The binder covers a mostly helical face of an Rrf2-family transcriptional regulator from Deferribacterales, along with neighbouring strands and loops. This surface mixes lysines and arginines with exposed nonpolar side chains, and a 76-residue minibinder meets it mainly through two helices. All structures and binding changes here come from computer modelling, with none measured by experiment.

Target sequence: MAEYITREVDYAIRIVAYLAGKDERIKIDEICKKLYLKRPFVIKIIHKLNKCHILKTYTGKNGGILLAMDVSELSLYDIFQCLGFKTTINICTEKPEHCELNPICNITTFFAGIEKSLVNKLKNAKIKDFIFNDEDLNKM

Starting binder sequence: SSRRRRIRRLLREFSARLDRMFDEFEEAEGEEGNEEEEEELQEAFDAYVALRERAEAEENLEEVEELVLERLRMLA

Predicted structure:
Amino acid sequence: MAEYITREVDYAIRIVAYLAGKDERIKIDEICKKLYLKRPFVIKIIHKLNKCHILKTYTGKNGGILLAMDVSELSLYDIFQCLGFKTTINICTEKPEHCELNPICNITTFFAGIEKSLVNKLKNAKIKDFIFNDEDLNKM
Amino acid sequence: SSRRRRIRRLLREFSARLDRMFDEFEEAEGEEGNEEEEEELQEAFDAYVALRERAEAEENLEEVEELVLERLRMLA
């Protein structure tokens, strides 16, 4: 069975949650090591998150990565939107004009309700609630 | 200014090239011997970050524009 959340979204959440617990610039190598992620995937995700202003990157000897948003305001929905992840479940809700039964389709209405509930939960899921504990990470 | 606007446009193009490079690298993932491609990705990413930092700091924008153009030609 295929997972709903893509690997890219999953990695983005992990990286952001790790950075959210830090008060200094973090090197890409540290992120890779602590979260068991491959460097090319980390760089790709960092680039996307930087474009959305969720994190900020710095070059040089004293460079690294910092979270650029308040952990109490940054939501999982912001991360989903940044990565272009569509929260739709049903094709008729995504492309209503392609559904032959659209005006009277109770199935479309049902899934639209679920999709709205999902969006609301994601908007209320703040990153401060997912911050990693270094002690727990070290047990792995 | 027109130079600042041109630099922003060029940096958006550079960013789009990086996105394509990442996608191409992922399509080739699983093959041994990708160290050279990984290094090229890292170098391109580092260059992008450095030039974006200089552009945001408005440091020597003429040189920044020239360097972004050079990188885009190298990545073509």

Each step mutates the working design, meaning the best binder so far, and is compared with it.

## Step 1: S15D and Q42E

What happens when each binder helix gains an acid, through S15D and Q42E?

Result: The pair is predicted to weaken binding. Beforehand, binder S15 hydrogen-bonds to target H47, and binder Q42 to target R39. The mutant has no reliable modelled placement, so its contacts cannot be read and neither mutation can be singled out. Both are dropped.

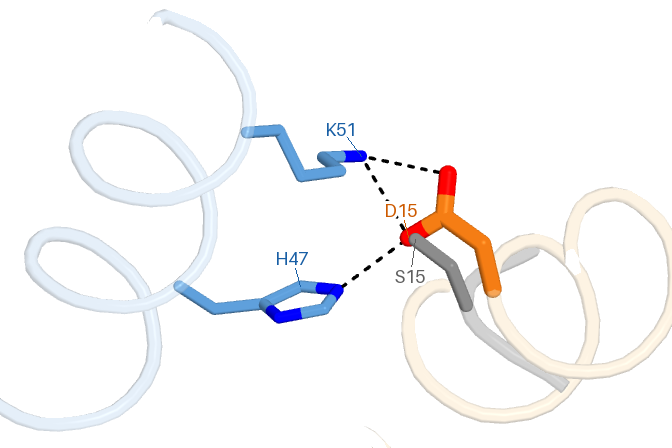
S15D beside target H47 and K51, with the old side chain gray, the new one orange and target residues blue. These views use one predicted model apiece and draw its polar contacts as dashes; the description keeps to bonds found in a majority of the models.

## Step 2: D46F

How does D46F, in the second helix, affect binding?

Result: Predicted affinity increases. The aspartate only grazes target T59, whereas phenylalanine rests against both T59 and I28, probably covering nonpolar surface that a charged group suits poorly. Elsewhere, binder S15 gains a hydrogen bond to target K51, while binder D19 loses its salt bridge to that lysine. D46F joins the working design.

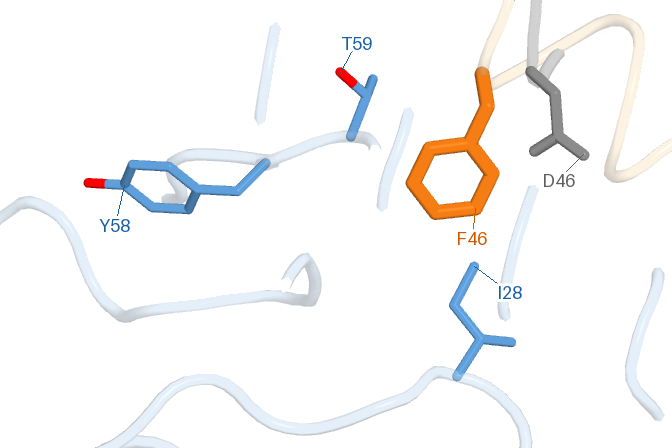
D46F with target I28, Y58 and T59.

## Step 3: Q42L

What does the nonpolar replacement Q42L do in the second helix?

Result: It is predicted to destabilize the complex greatly. The glutamine lies against target I28 and I43 while hydrogen-bonding to R39. Leucine cannot form that bond and branches nearer the backbone. Either difference could matter, but the mutant's position is too uncertain to tell. Q42 stays.

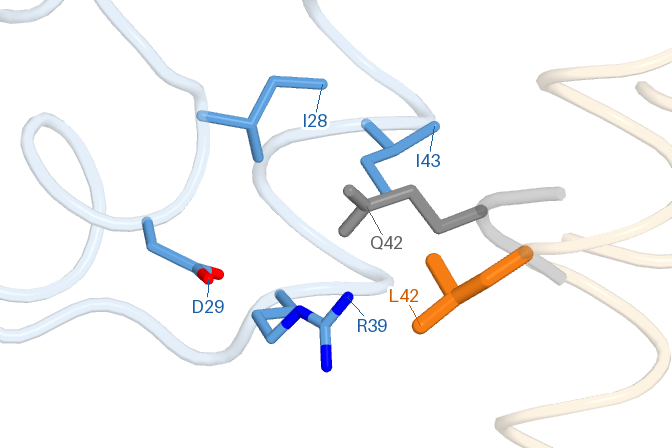
Q42L with target I28, D29, R39 and I43.

## Step 4: E26A and Y48R

How do E26A in the first helix and Y48R in the second fare together?

Result: Predicted affinity decreases sharply. Binder E26 lies along target K44 and forms a salt bridge with it, while binder Y48 leans on target H47. The mutations remove an acid and an aromatic ring at once, and the model cannot place the resulting binder with confidence. Neither is kept.

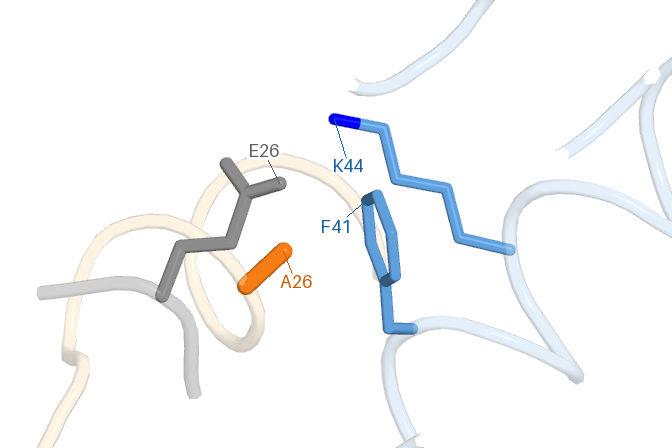
E26A with target F41 and K44.

## Step 5: E26A

What does E26A do alone?

Result: It is predicted to weaken binding severely, again leaving no dependable binding geometry. Alanine removes a possible repulsion from the nearby target E8, but also gives up the packing and charge pairing with K44, which appear to matter more. This mutation could account for step 4, although that does not clear Y48R. E26 stays.

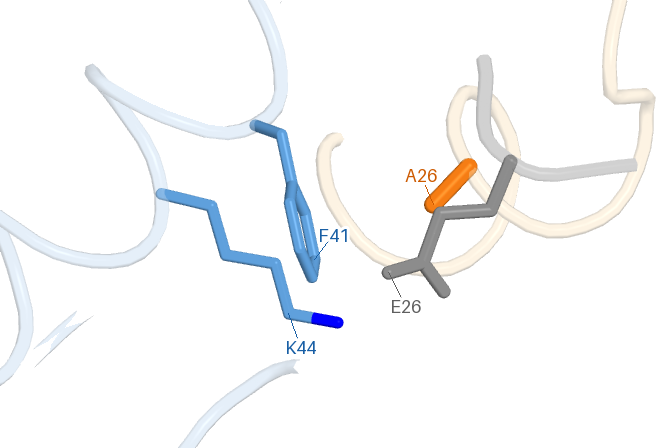
E26A, made alone, with target F41 and K44.

## Step 6: Q42M

How does the flexible sulfur-containing side chain of Q42M fare?

Result: The mutation is predicted to destabilize the complex. Methionine touches target R39 and I43 but loses glutamine's hydrogen bond to R39 and its contact with I28. Neighbouring binder L41 also leaves target P40 and I43. A similar length apparently cannot replace the polar amide, and Q42 is retained.

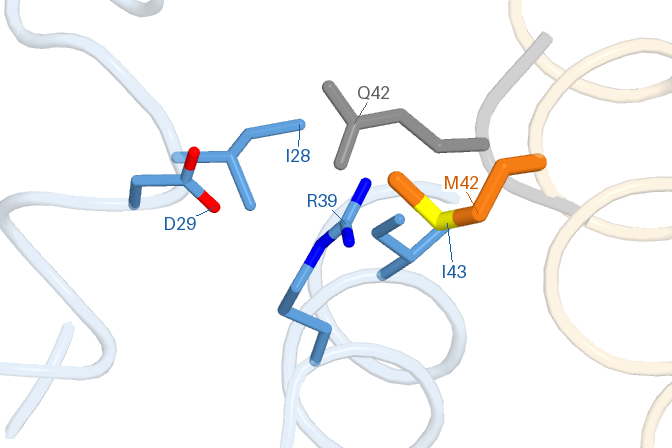
Q42M with target I28, D29, R39 and I43.

## Step 7: S15D

What happens when S15D is made alone in the first helix?

Result: Predicted affinity increases substantially. Serine hydrogen-bonds to target H47 and K51. Aspartate keeps the H47 bond and forms a salt bridge with K51, so charge pairing is the likely source of the gain. This casts suspicion on Q42E in step 1, although that design also lacked F46. S15D is carried forward.

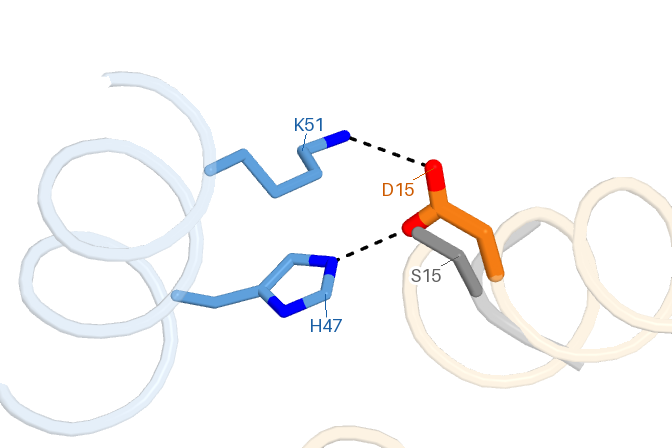
S15D, made alone, with target H47 and K51.

## Step 8: F25Y

What follows from adding a hydroxyl to a first-helix ring with F25Y?

Result: Binding is predicted to weaken. Both rings sit against target P40, and the hydroxyl finds no new partner. It may be costly to place a polar group near this nonpolar contact, but the contacts themselves give no clear explanation. F25 stays.

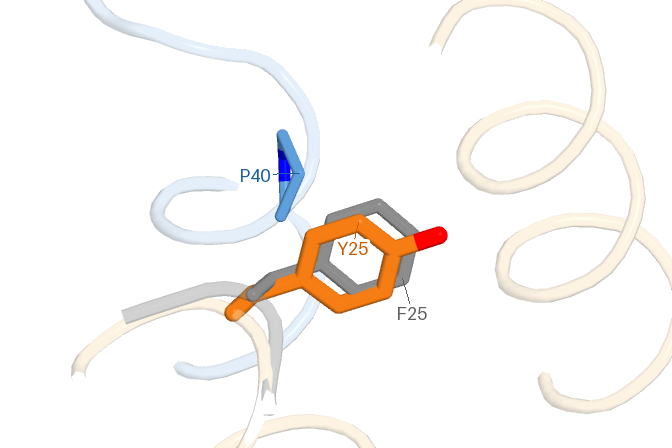
F25Y with target P40.

## Step 9: E29N and L41I

What is the combined effect of E29N in the binder's loop and L41I in its second helix?

Result: Together they are predicted to destabilize the complex markedly. Binder E29 forms a salt bridge with target R7, while asparagine holds no lasting contact. Binder L41 touches target P40 and I43, but isoleucine, branched closer to the backbone, reaches only P40. Binder Q42 and F46 lose some packing too. Either mutation could be responsible, and both are discarded.

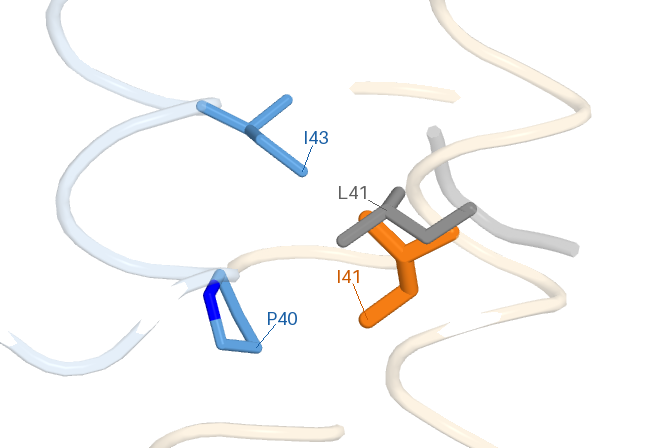
L41I with target P40 and I43.

## Step 10: F25E and E38R

How does the binder respond to F25E in the first helix and E38R in the second?

Result: Predicted affinity decreases steeply, and no trustworthy arrangement of the complex emerges. F25E replaces the ring on target P40 with a charge. Binder E38 lies against target R39 and P40 and forms a salt bridge with R39, so arginine would put like charges together. Both are plausible causes, and neither mutation is adopted.

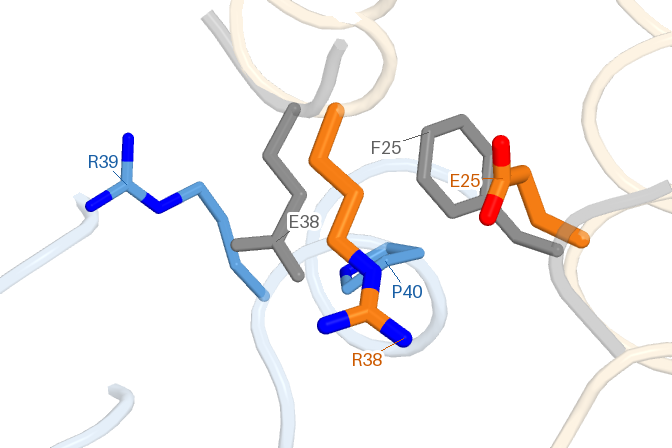
E38R and F25E with target R39 and P40.

## Step 11: F22W

What does a larger ring in the first helix, F22W, do?

Result: It is predicted to weaken binding considerably. Tryptophan touches the same target residues as phenylalanine, I43, K44 and H47, so the contacts do not account for the loss. The extra bulk may fit poorly among them. F22 remains.

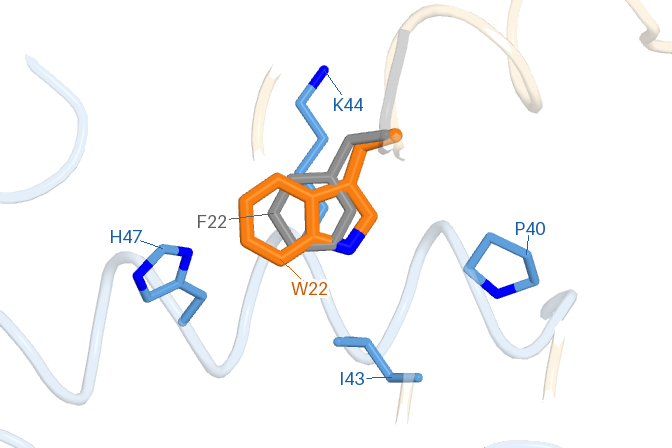
F22W with target P40, I43, K44 and H47.

## Step 12: F22N and E53D

What comes of two smaller side chains, F22N in the first helix and E53D in the second?

Result: The pair is predicted to destabilize the complex. Asparagine hydrogen-bonds to the backbone of target P40 and still touches K44, but gives up I43 and H47. Binder Y48 also loses target H47. Binder E53 only brushes target T57, and aspartate makes no sustained contact. Losing the ring seems the likelier cause, though this step cannot separate the two. Both are dropped.

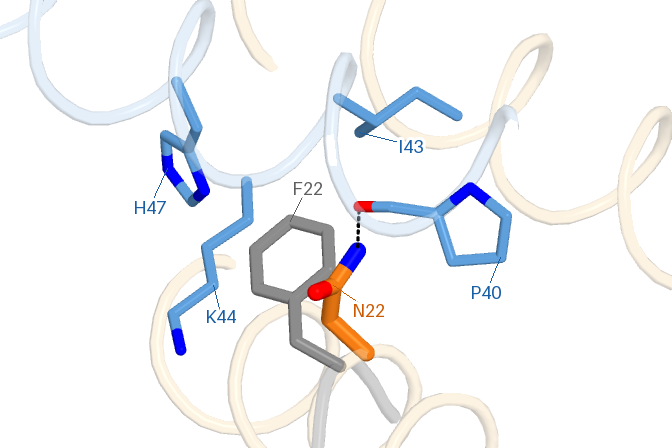
F22N with target P40, I43, K44 and H47.

## Step 13: D19N and E39D

How do D19N in the first helix and E39D in the second change the outcome?

Result: They are predicted to strengthen binding. Binder position 19 has only marginal contact with target H47, before and after. At binder position 39, glutamate scarcely meets target R39, whereas the shorter aspartate forms a salt bridge with it. The backbone of binder E35 also gains a hydrogen bond to that arginine. These bonds offer a plausible explanation, but neither mutation is tested alone. Both enter the working design.

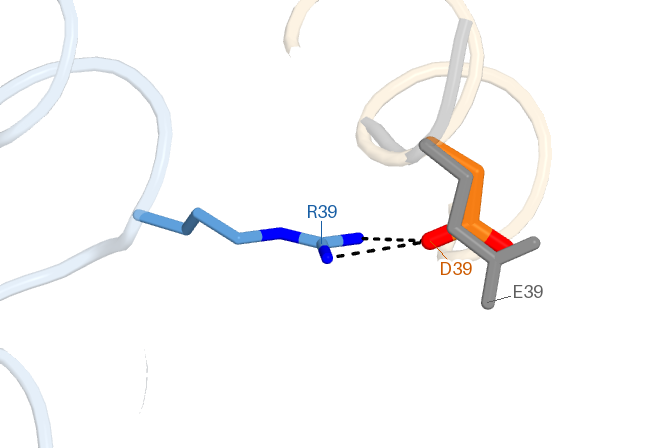
E39D with target R39.

## Step 14: D15T and E38W

What happens when D15T and E38W replace one acid in each helix?

Result: A large decrease in affinity is predicted. Threonine loses the salt bridge to target K51 and the hydrogen bond to H47. Tryptophan contacts target I28, R39 and I43 and hydrogen-bonds to target D29, but forfeits glutamate's salt bridge to R39. The binder shifts, and its F22 leaves target K44 and H47. The new contacts apparently cannot offset these losses, and neither mutation is kept.

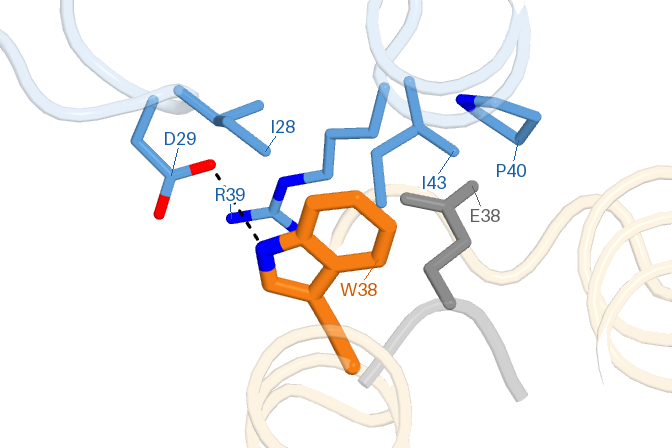
E38W with target I28, D29, R39, P40 and I43.

## Step 15: Q42H

What does a polar ring do in the second helix, as in Q42H?

Result: Predicted affinity decreases. Histidine keeps contact with target I43 but loses I28 and the hydrogen bond to R39. Binder E35 and E38 each lose a contact with that arginine too. Taken with the leucine and methionine variants, this suggests that the site needs glutamine's particular combination of shape and hydrogen bonding. Q42 stays.

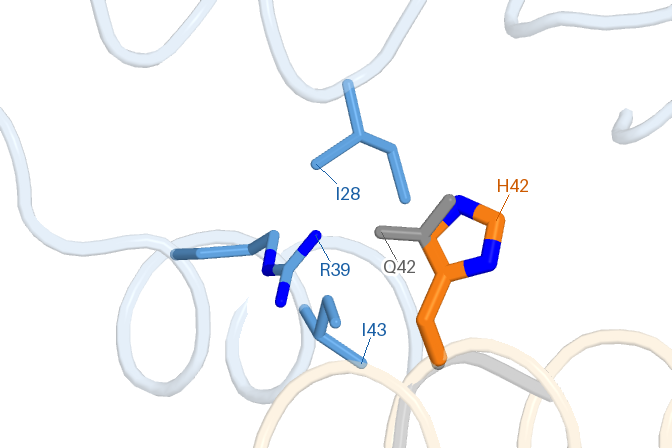
Q42H with target I28, R39 and I43.

## Step 16: E38D

What is the effect of shortening a second-helix acid with E38D?

Result: The change is predicted to destabilize the complex. Like glutamate, aspartate touches target R39 and P40 and forms a salt bridge with R39. The contacts leave the difference unexplained, although the longer chain may reach the arginine with better geometry. E38 is retained.

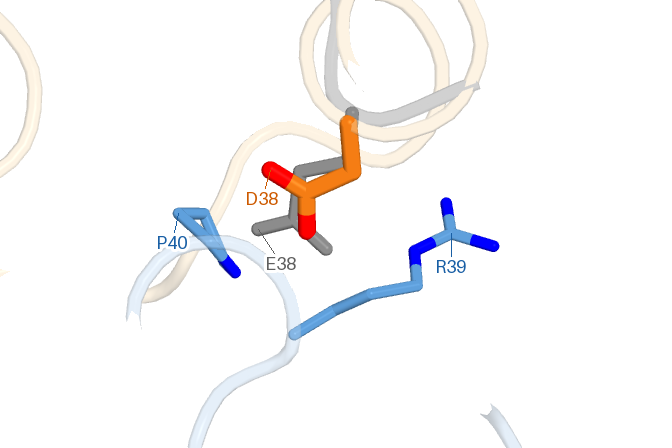
E38D with target R39 and P40.

## Step 17: Y48R

What does Y48R do alone?

Result: Binding is predicted to weaken greatly. Tyrosine rests on target H47, while arginine finds no stable partner, and binder D15 loses its hydrogen bond to the same histidine. The ring may help organize this region, and a positive charge may be unwelcome near target K51. Each mutation from step 4 is therefore unfavorable by itself. Y48 stays.

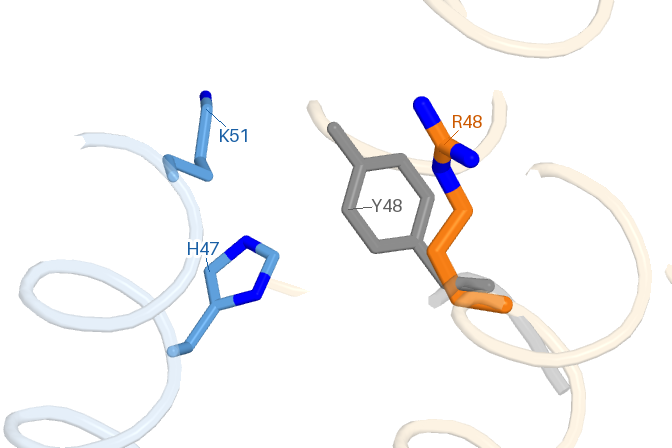
Y48R with target H47 and K51.

## The design and its target

The best design is the one from step 13, carrying S15D, D19N, E39D and D46F. It is predicted to bind far more strongly than the starting binder, with a confidently modelled interface.

Final binder sequence: SSRRRRIRRLLREFDARLNRMFDEFEEAEGEEGNEEEEDELQEAFFAYVALRERAEAEENLEEVEELVLERLRMLA

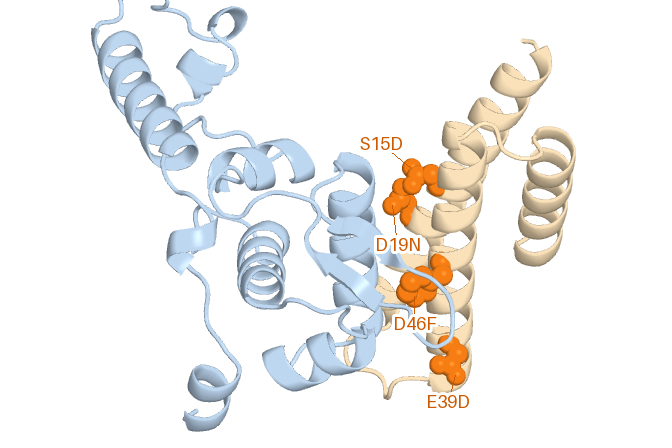
The whole final complex, with the target pale blue, the binder pale orange and side chains that differ from the start shown as orange spheres.

The predictions favor acids placed against the target's basic residues: binder D15 at target K51, also hydrogen-bonding to H47, and binder E26 at target K44. Target R39 is best served by glutamate at binder position 38 and glutamine at 42. The salt bridges from binder D39 to target R39 and binder E29 to target R7 fit this pattern, though neither is tested separately.

For packing, the predictions favor phenylalanine at binder position 22 against target I43, K44 and H47, at 25 against P40, and at 46 against I28, T57, T59 and I65, with tyrosine at 48 against H47. Binder L41 and F45 also cover target I43, but their individual contributions remain unknown.

The predictions argue against removing the acid facing target K44, replacing binder Q42, or exchanging binder Y48 for a positive charge. They also discourage enlarging F22, adding a hydroxyl to F25 and shortening E38, three binder changes that keep the same target partners yet lower predicted affinity.